# Mutating a minibinder against an Hsp20/alpha crystallin family protein

Target, an Hsp20/alpha crystallin family protein: MQLQQFARESERFVREYEYADETVVAADLGEDGSVDVVGDTVIVALDGGDQFELALPSDDATAFINNGVLTVTLEVRA

Starting minibinder and first reference: SREERLRVHREHLAETIREVAPEVSEERAREILREIFRELGYADPSAVPSAEMDQKFFEAAVRLRRAVAALR

Structure prediction before any mutation:
Amino acid sequence: MQLQQFARESERFVREYEYADETVVAADLGEDGSVDVVGDTVIVALDGGDQFELALPSDDATAFINNGVLTVTLEVRA
Amino acid sequence: SREERLRVHREHLAETIREVAPEVSEERAREILREIFRELGYADPSAVPSAEMDQKFFEAAVRLRRAVAALR
Repeated sequence: MQLQQFARESERFVREYEYADETVVAADLGEDGSVDVVGDTVIVALDGGDQFELALPSDDATAFINNGVLTVTLEVRA
Repeated sequence: SREERLRVHREHLAETIREVAPEVSEERAREILREIFRELGYADPSAVPSAEMDQKFFEAAVRLRRAVAALR
């Protein structure tokens, strides 16, 4: 599933914060978990056992989960 | 810039306030938010460092939505 599709189509509470040099997507997961960025893919493993992957528009992303909130930061190229 | 980040976050919080307003007044929602920011460790939203704004403001919005939902 692509990140922008997730942000647009998810029933979760999601916000996009667009800045001149980056875009940040924040999503309420409702539970904690772990996240890993592998190339252009974010892999999310929730503590409850669910797992999913988000395809990124670029490989210049970072991600973390804190207090049940997934945050993905995308660098804006030019 | 810090000013642009703060403006973006204030706009998104205002949107969240309007989303919950049918259940609570906007004035009440702002009171709840002030309490939430104090619980997060800040005297007010402008005290949040730029590096933490995305996380803390989003978490505050989540907490507001949950607090209003609990009033049902």

All structures and changes in binding described here were computed, not measured.

## 1. V8→F + D54→I + F58→L

Binder V8 touched target Y17 and Y19, D54 hydrogen-bonded to target Y19, and F58 lay against a broad target patch including F13, Y17, A26 and V69. The mutant came out far behind in the prediction, with no reliable pose. Losing a hydrogen bond and an aromatic ring together may have been too much.

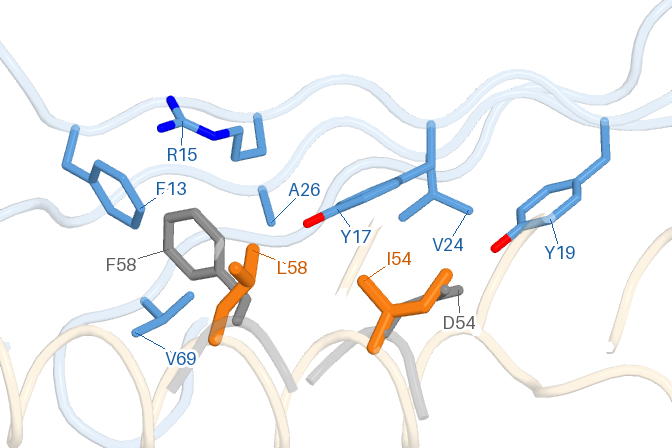
F58→L and D54→I near target F13, Y17 and Y19, with old side chains gray, new ones orange and target residues blue. Dashes in these pictures mark polar contacts in a single prediction; a bond that most other predictions lack is treated as absent in the text.

## 2. F58→W + E59→Y + R65→Y

Beside F58 on the binder's third helix, E59 hydrogen-bonded to target N67, and R65 rested on target F13. Predicted binding weakened sharply, and the complex could not be modelled with confidence. The bulky new rings may have crowded this face.

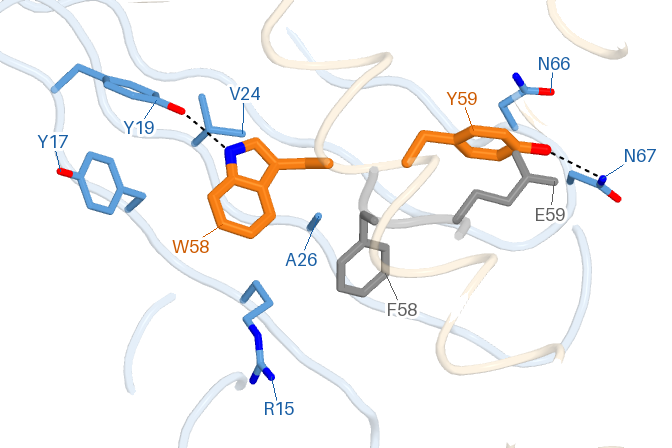
F58→W and E59→Y near target Y17, A26 and N67.

## 3. E19→K + F58→I + E59→R

Binder E19 formed a salt bridge with target R15, while F58 covered its patch and E59 held target N67. This mutant scored far below the reference and had no dependable pose. Lysine would put a like charge near R15, though any of the mutations could have been responsible.

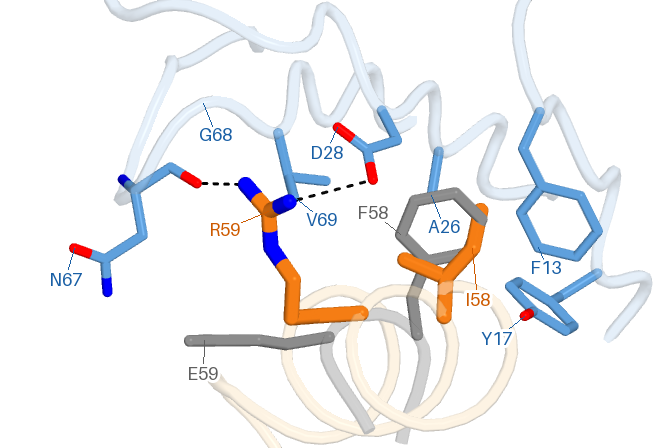
F58→I and E59→R near target F13, A26 and N67.

## 4. L13→V + A61→I

Binder L13 had no lasting target contact, and A61 touched target F13. The pair was predicted to strengthen binding and became the reference. V13 stayed off the target, I61 kept the F13 contact, and binder E4 now reached target Y19. Isoleucine plausibly covered more of the F13 ring than alanine, although neither mutation was tested alone.

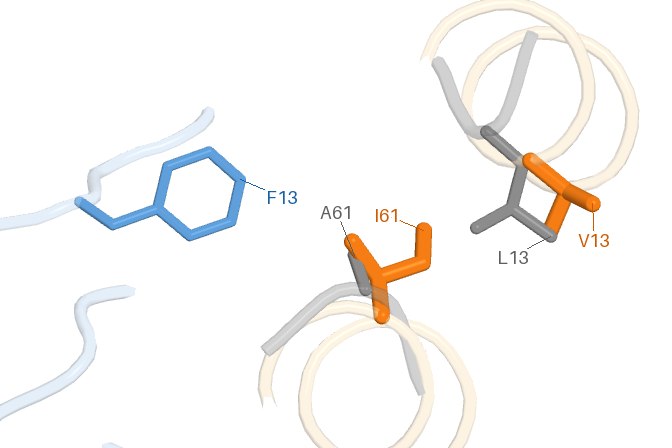
A61→I and L13→V, with target F13.

## 5. H12→K + F58→L + V62→L

Binder H12 leaned on target R15 and hydrogen-bonded to Y17. F58 occupied its patch, and V62 touched target F13 and D28. The mutant was expected to be a much weaker binder, and its placement was uncertain. Losing the rings at 12 and 58 may have left the Y17 region poorly covered.

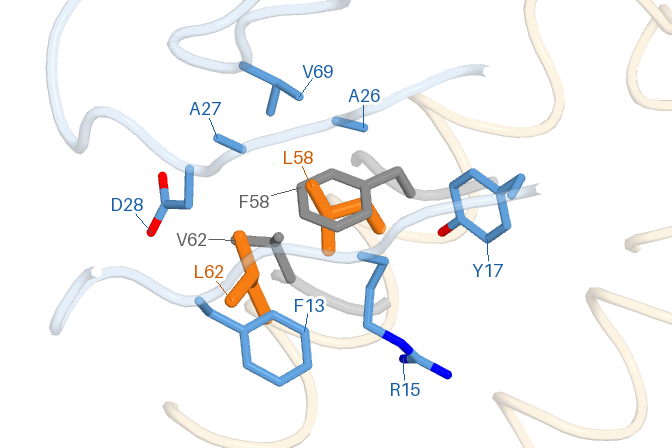
F58→L and V62→L near target F13, Y17 and D28.

## 6. V8→R + Q55→D + E59→Q

Binder V8 touched target Y17 and Y19, Q55 hydrogen-bonded to target N66, including its backbone, and E59 bonded to N67. The combination was computed to be unfavorable. R8 and Q59 found the backbones of target E18 and N66 respectively, but D55 lost its backbone bond and Q59 made no bond to N67. The new hydrogen bonds apparently did not repay the losses.

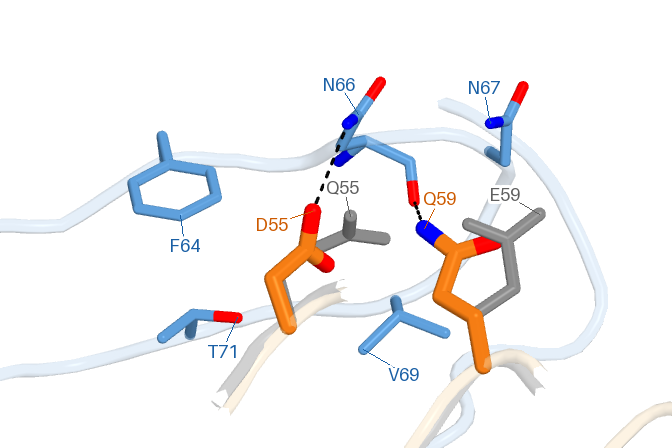
Q55→D and E59→Q near target F64, N66 and N67.

## 7. R5→E + V8→E + R63→P

Binder R5 formed a salt bridge with target E22 and, like V8, touched Y19. R63 had no regular target partner. The mutant fell far behind in the prediction, without a credible pose. E5 could repel target E22, and proline could disrupt the third helix.

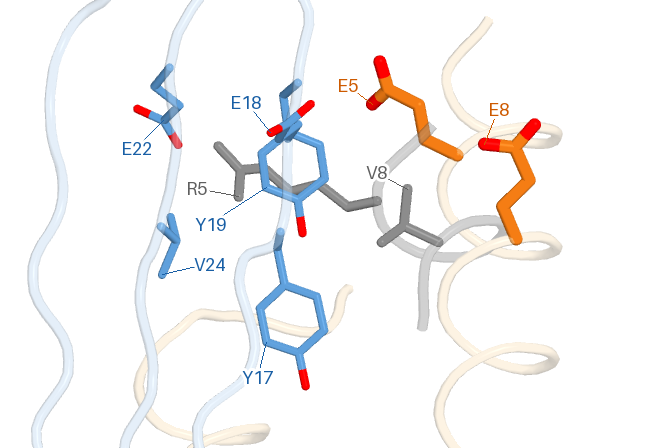
R5→E and V8→E laid onto the earlier pose, near target Y17, Y19 and E22.

## 8. E4→D + V8→A

Binder E4 touched target Y19 and hydrogen-bonded to the A20 backbone, while V8 met Y17 and Y19. These mutations were predicted to weaken binding greatly. Neither new residue kept a contact, the binder shifted, and R5 lost its salt bridge to target E22. The shorter side chains probably could not reach the target.

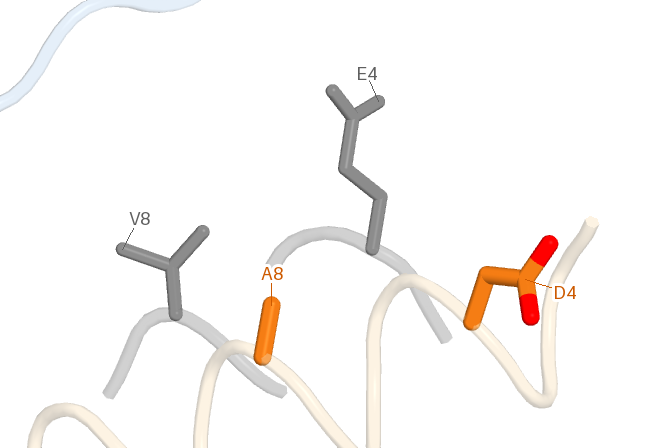
E4→D and V8→A, with the old binder laid onto the new pose.

## 9. V8→Y + Q55→T

Binder V8 lay against target Y17 and Y19, and Q55 bonded to N66. The mutant scored below the reference. Y8 retained only Y17, T55 bonded to target T71 instead of N66, and binder H9 and H12 lost their hydrogen bonds to the target tyrosines. The larger ring may have displaced these neighbors.

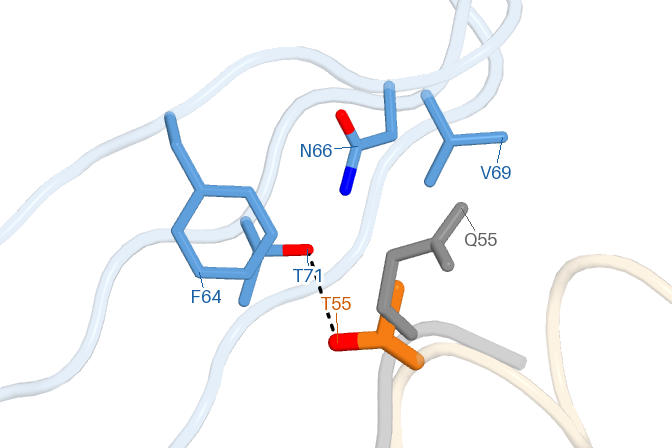
Q55→T near target F64, N66 and T71.

## 10. E4→R + V8→I + H9→S

Binder E4, V8 and H9 surrounded target Y17 and Y19, with H9 hydrogen-bonded to Y19. A much weaker binder was predicted. In a shifted pose, R4 lost contact, I8 and S9 only grazed Y17, and binder H12 let go of target R15 and Y17. The first helix seemed to have lost its hold on the tyrosines.

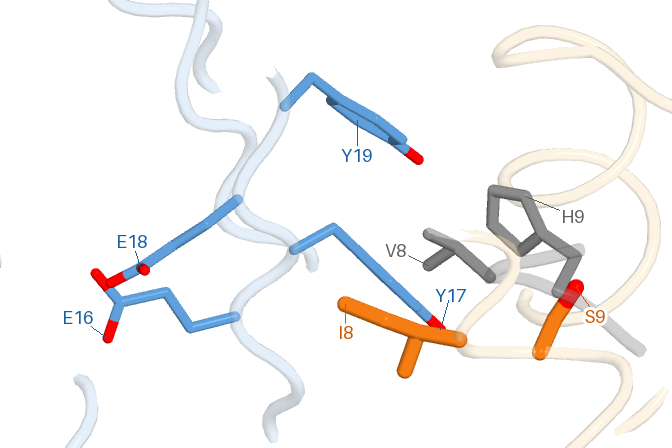
V8→I and H9→S near target Y17 and Y19.

## 11. E4→A + R65→L

Binder E4 met target Y19 and A20, and R65 rested on target F13. The pair was computed to be strongly unfavorable, leaving no trustworthy pose. Shortening both side chains may have loosened opposite ends of the interface.

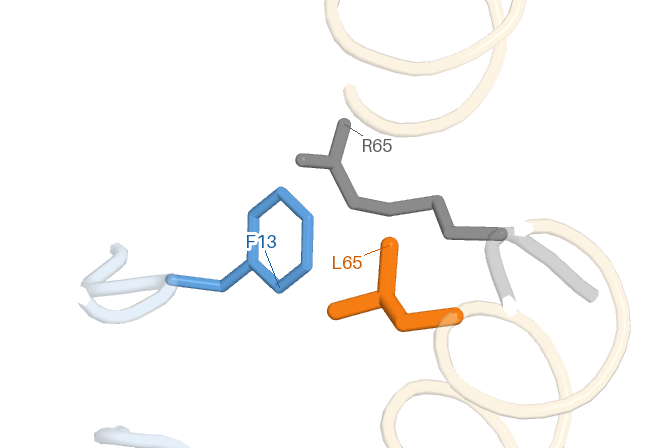
R65→L beside target F13.

## 12. E4→Y + E15→D + F58→V

Binder E4 touched target Y19, binder E15 formed a salt bridge with target R15, and F58 spanned its patch. The mutant came out behind in the prediction. Y4 kept Y19, but D15 lost the salt bridge. V58 still touched target F13, Y17, A26 and V69 but no longer R15, A27 or D28, suggesting that valine was too small to cover the site.

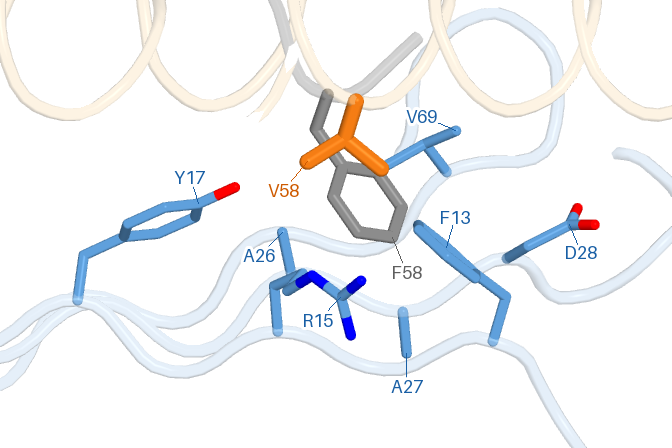
F58→V near target F13, Y17, A26 and V69.

## 13. V8→E + A51→S + F57→H

Binder V8 touched target Y17 and Y19, whereas A51 and F57 made no persistent target contact. The mutant scored above the reference and replaced it. E8 touched only Y19, and S51 and H57 stayed off the target. Binder R5 gained a hydrogen bond to Y19 and H12 one to the target E18 backbone, while H9 lost its bond to Y19. This rearrangement may have helped, but no single mutation could be credited. V8→E also appeared in mutant 7, so that setback probably depended on its companions.

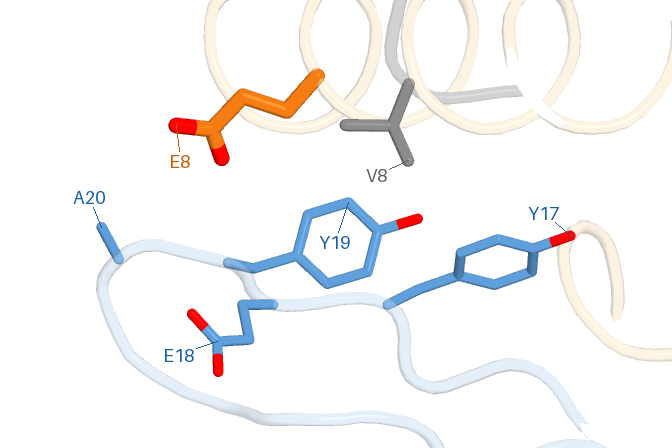
V8→E near target Y17, E18 and Y19.

## 14. R5→F + H12→R + V62→H

Binder R5 bonded to target Y19 and E22, H12 bonded to the E18 backbone, and V62 touched target F13 and D28. Predicted binding dropped steeply, and no convincing pose emerged. Phenylalanine could supply neither of the polar interactions of R5, one possible cause among several.

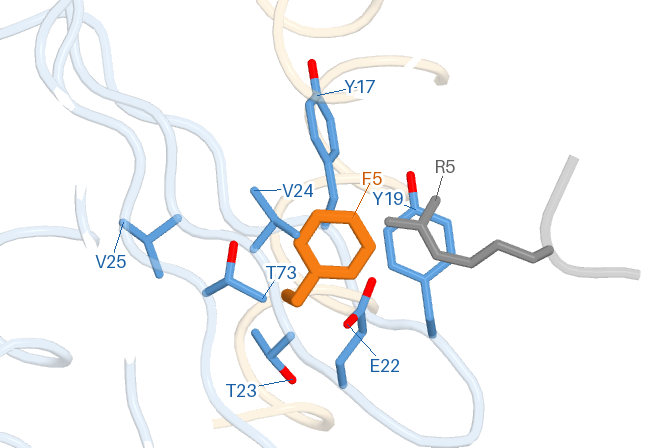
R5→F laid onto the earlier pose, near target Y19 and E22.

## 15. S50→D + L71→M

Neither binder S50, in a loop, nor L71, at the end of the third helix, stayed in contact with the target. The mutant was expected to be a weaker binder. The new residues also stayed clear, but the hydrogen bonds from binder R5 to target Y19 and from H12 to target E18 vanished, while H9 regained its bond to Y19. Any effect was presumably indirect.

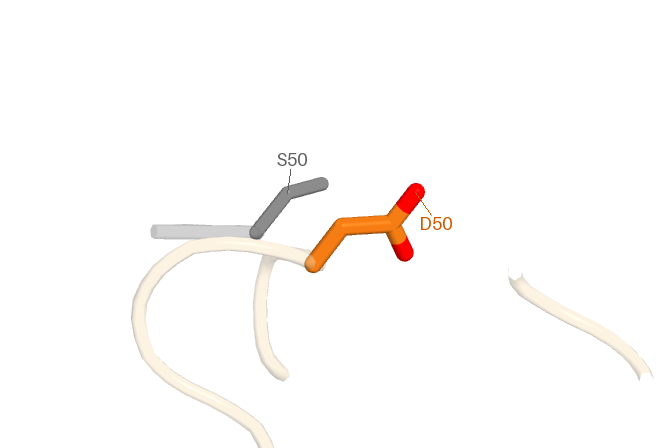
S50→D in the binder's loop.

## 16. S50→D + A69→R

Binder A69, like S50, had no stable target contact. This pair also scored below the reference. Neither new residue engaged the target, and the first helix's contacts changed as in mutant 15. That cast suspicion on the shared S50→D, perhaps because it added negative charge near an acidic target.

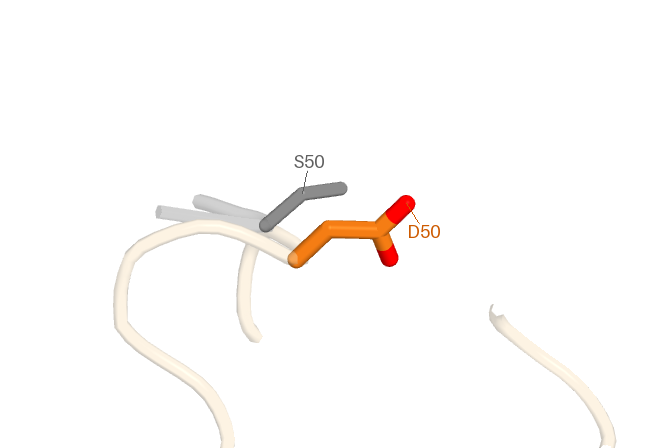
The binder's loop with S50→D.

## 17. R5→H + I61→F

Binder R5 held target Y19 and E22, and I61 touched target F13. The mutant finished far behind in the prediction. F61 still met F13, but H5 lost contact, the pose shifted, and binder E8 and H9 left Y19. Histidine probably lacked the reach and charge of arginine, though the larger F61 may also have moved the binder.

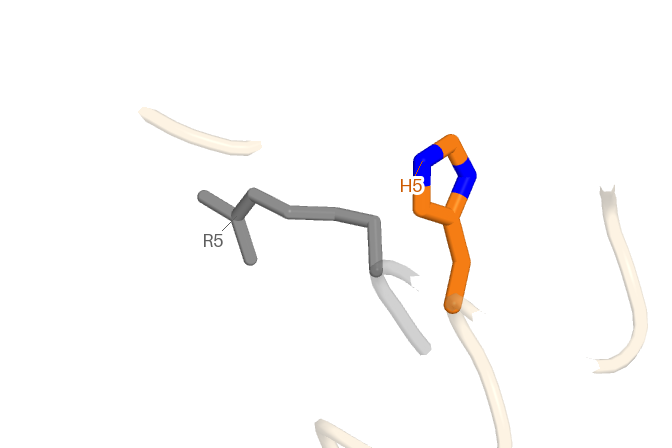
R5→H, with the old binder laid onto the new pose.

## 18. A69→R + L71→M

Binder A69 and L71 both lay outside the interface. Together the mutations were predicted to strengthen binding, and they entered the reference. Neither new residue engaged the target, so contacts did not explain the gain. Each had scored worse alongside S50→D, further implicating that aspartate.

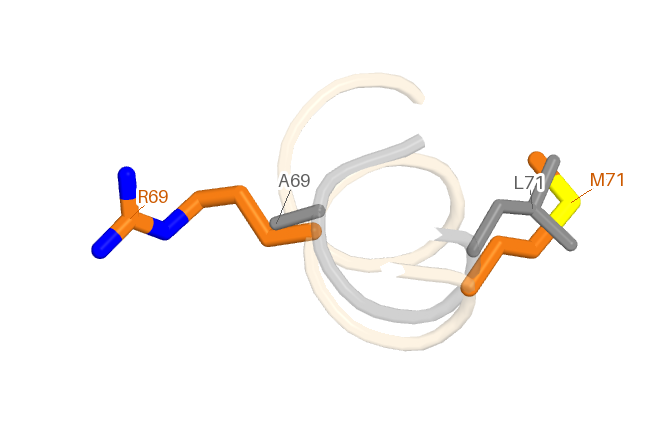
A69→R and L71→M on the binder's third helix.

## 19. V20→I + Q55→D

Binder V20 touched target F13, and Q55 hydrogen-bonded to target T71 and the backbones of N66 and V69. The pair was computed to be highly unfavorable, so the reference stood. I20 lost F13, and D55 touched target F64 and bonded only to N66. As in mutant 6, aspartate lost the backbone bonding, probably because it is shorter and cannot donate hydrogen bonds as glutamine does.

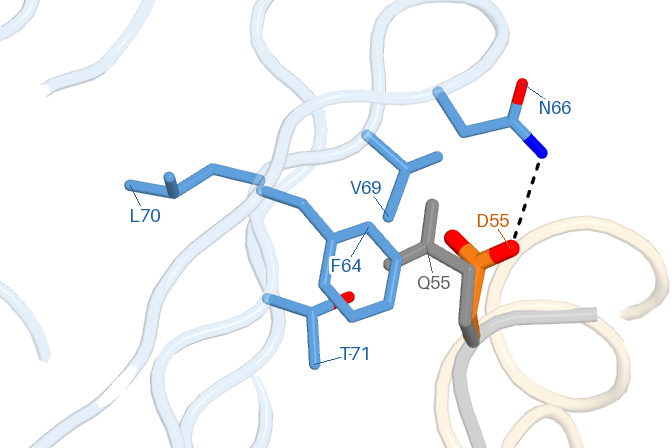
Q55→D near target N66, V69 and T71.

## What the predictions favor

The best design carried V8→E + L13→V + A51→S + F57→H + A61→I + A69→R + L71→M and came out far ahead of the start in the prediction, with a confidently modelled interface.

Final sequence: SREERLREHREHVAETIREVAPEVSEERAREILREIFRELGYADPSAVPSSEMDQKHFEAIVRLRRAVRAMR

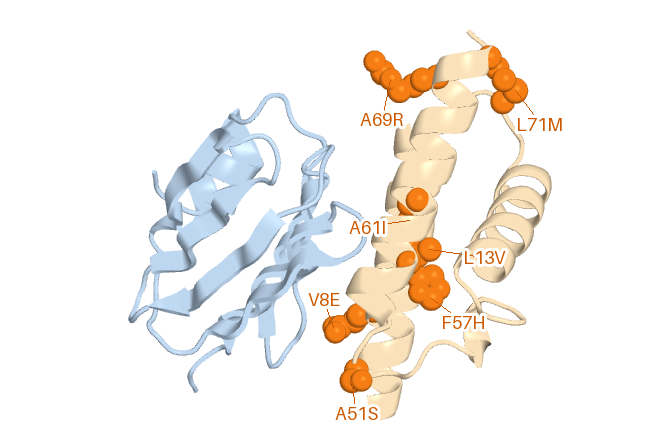
The final complex, with the target pale blue, the binder pale orange and the side chains that differ from the start as orange spheres.

The predictions favor phenylalanine at binder position 58, covering the target patch around F13, Y17, A26 and V69. Every mutant that replaced it fell behind, although all carried other mutations. Target F13 appears to suit nonpolar contact from binder V20, I61, V62 and the long stem of R65.

Around this core, the predictions favor polar side chains with enough reach. Binder R5 pairs with target E22 and, like D54, bonds to Y19, while E8, H9 and H12 gather around that tyrosine. Binder Q55 and E59 bond along the target stretch from N66 to T71. Salt bridges join binder E19 to target R15 and binder R66 to target D28.

The changes to avoid, as far as combined mutations can show, are replacing binder R5 or F58, shortening Q55, trimming positions 4 and 8 together, and placing aspartate at 50. Positions outside the interface also deserve attention, since every predicted gain included a mutation there.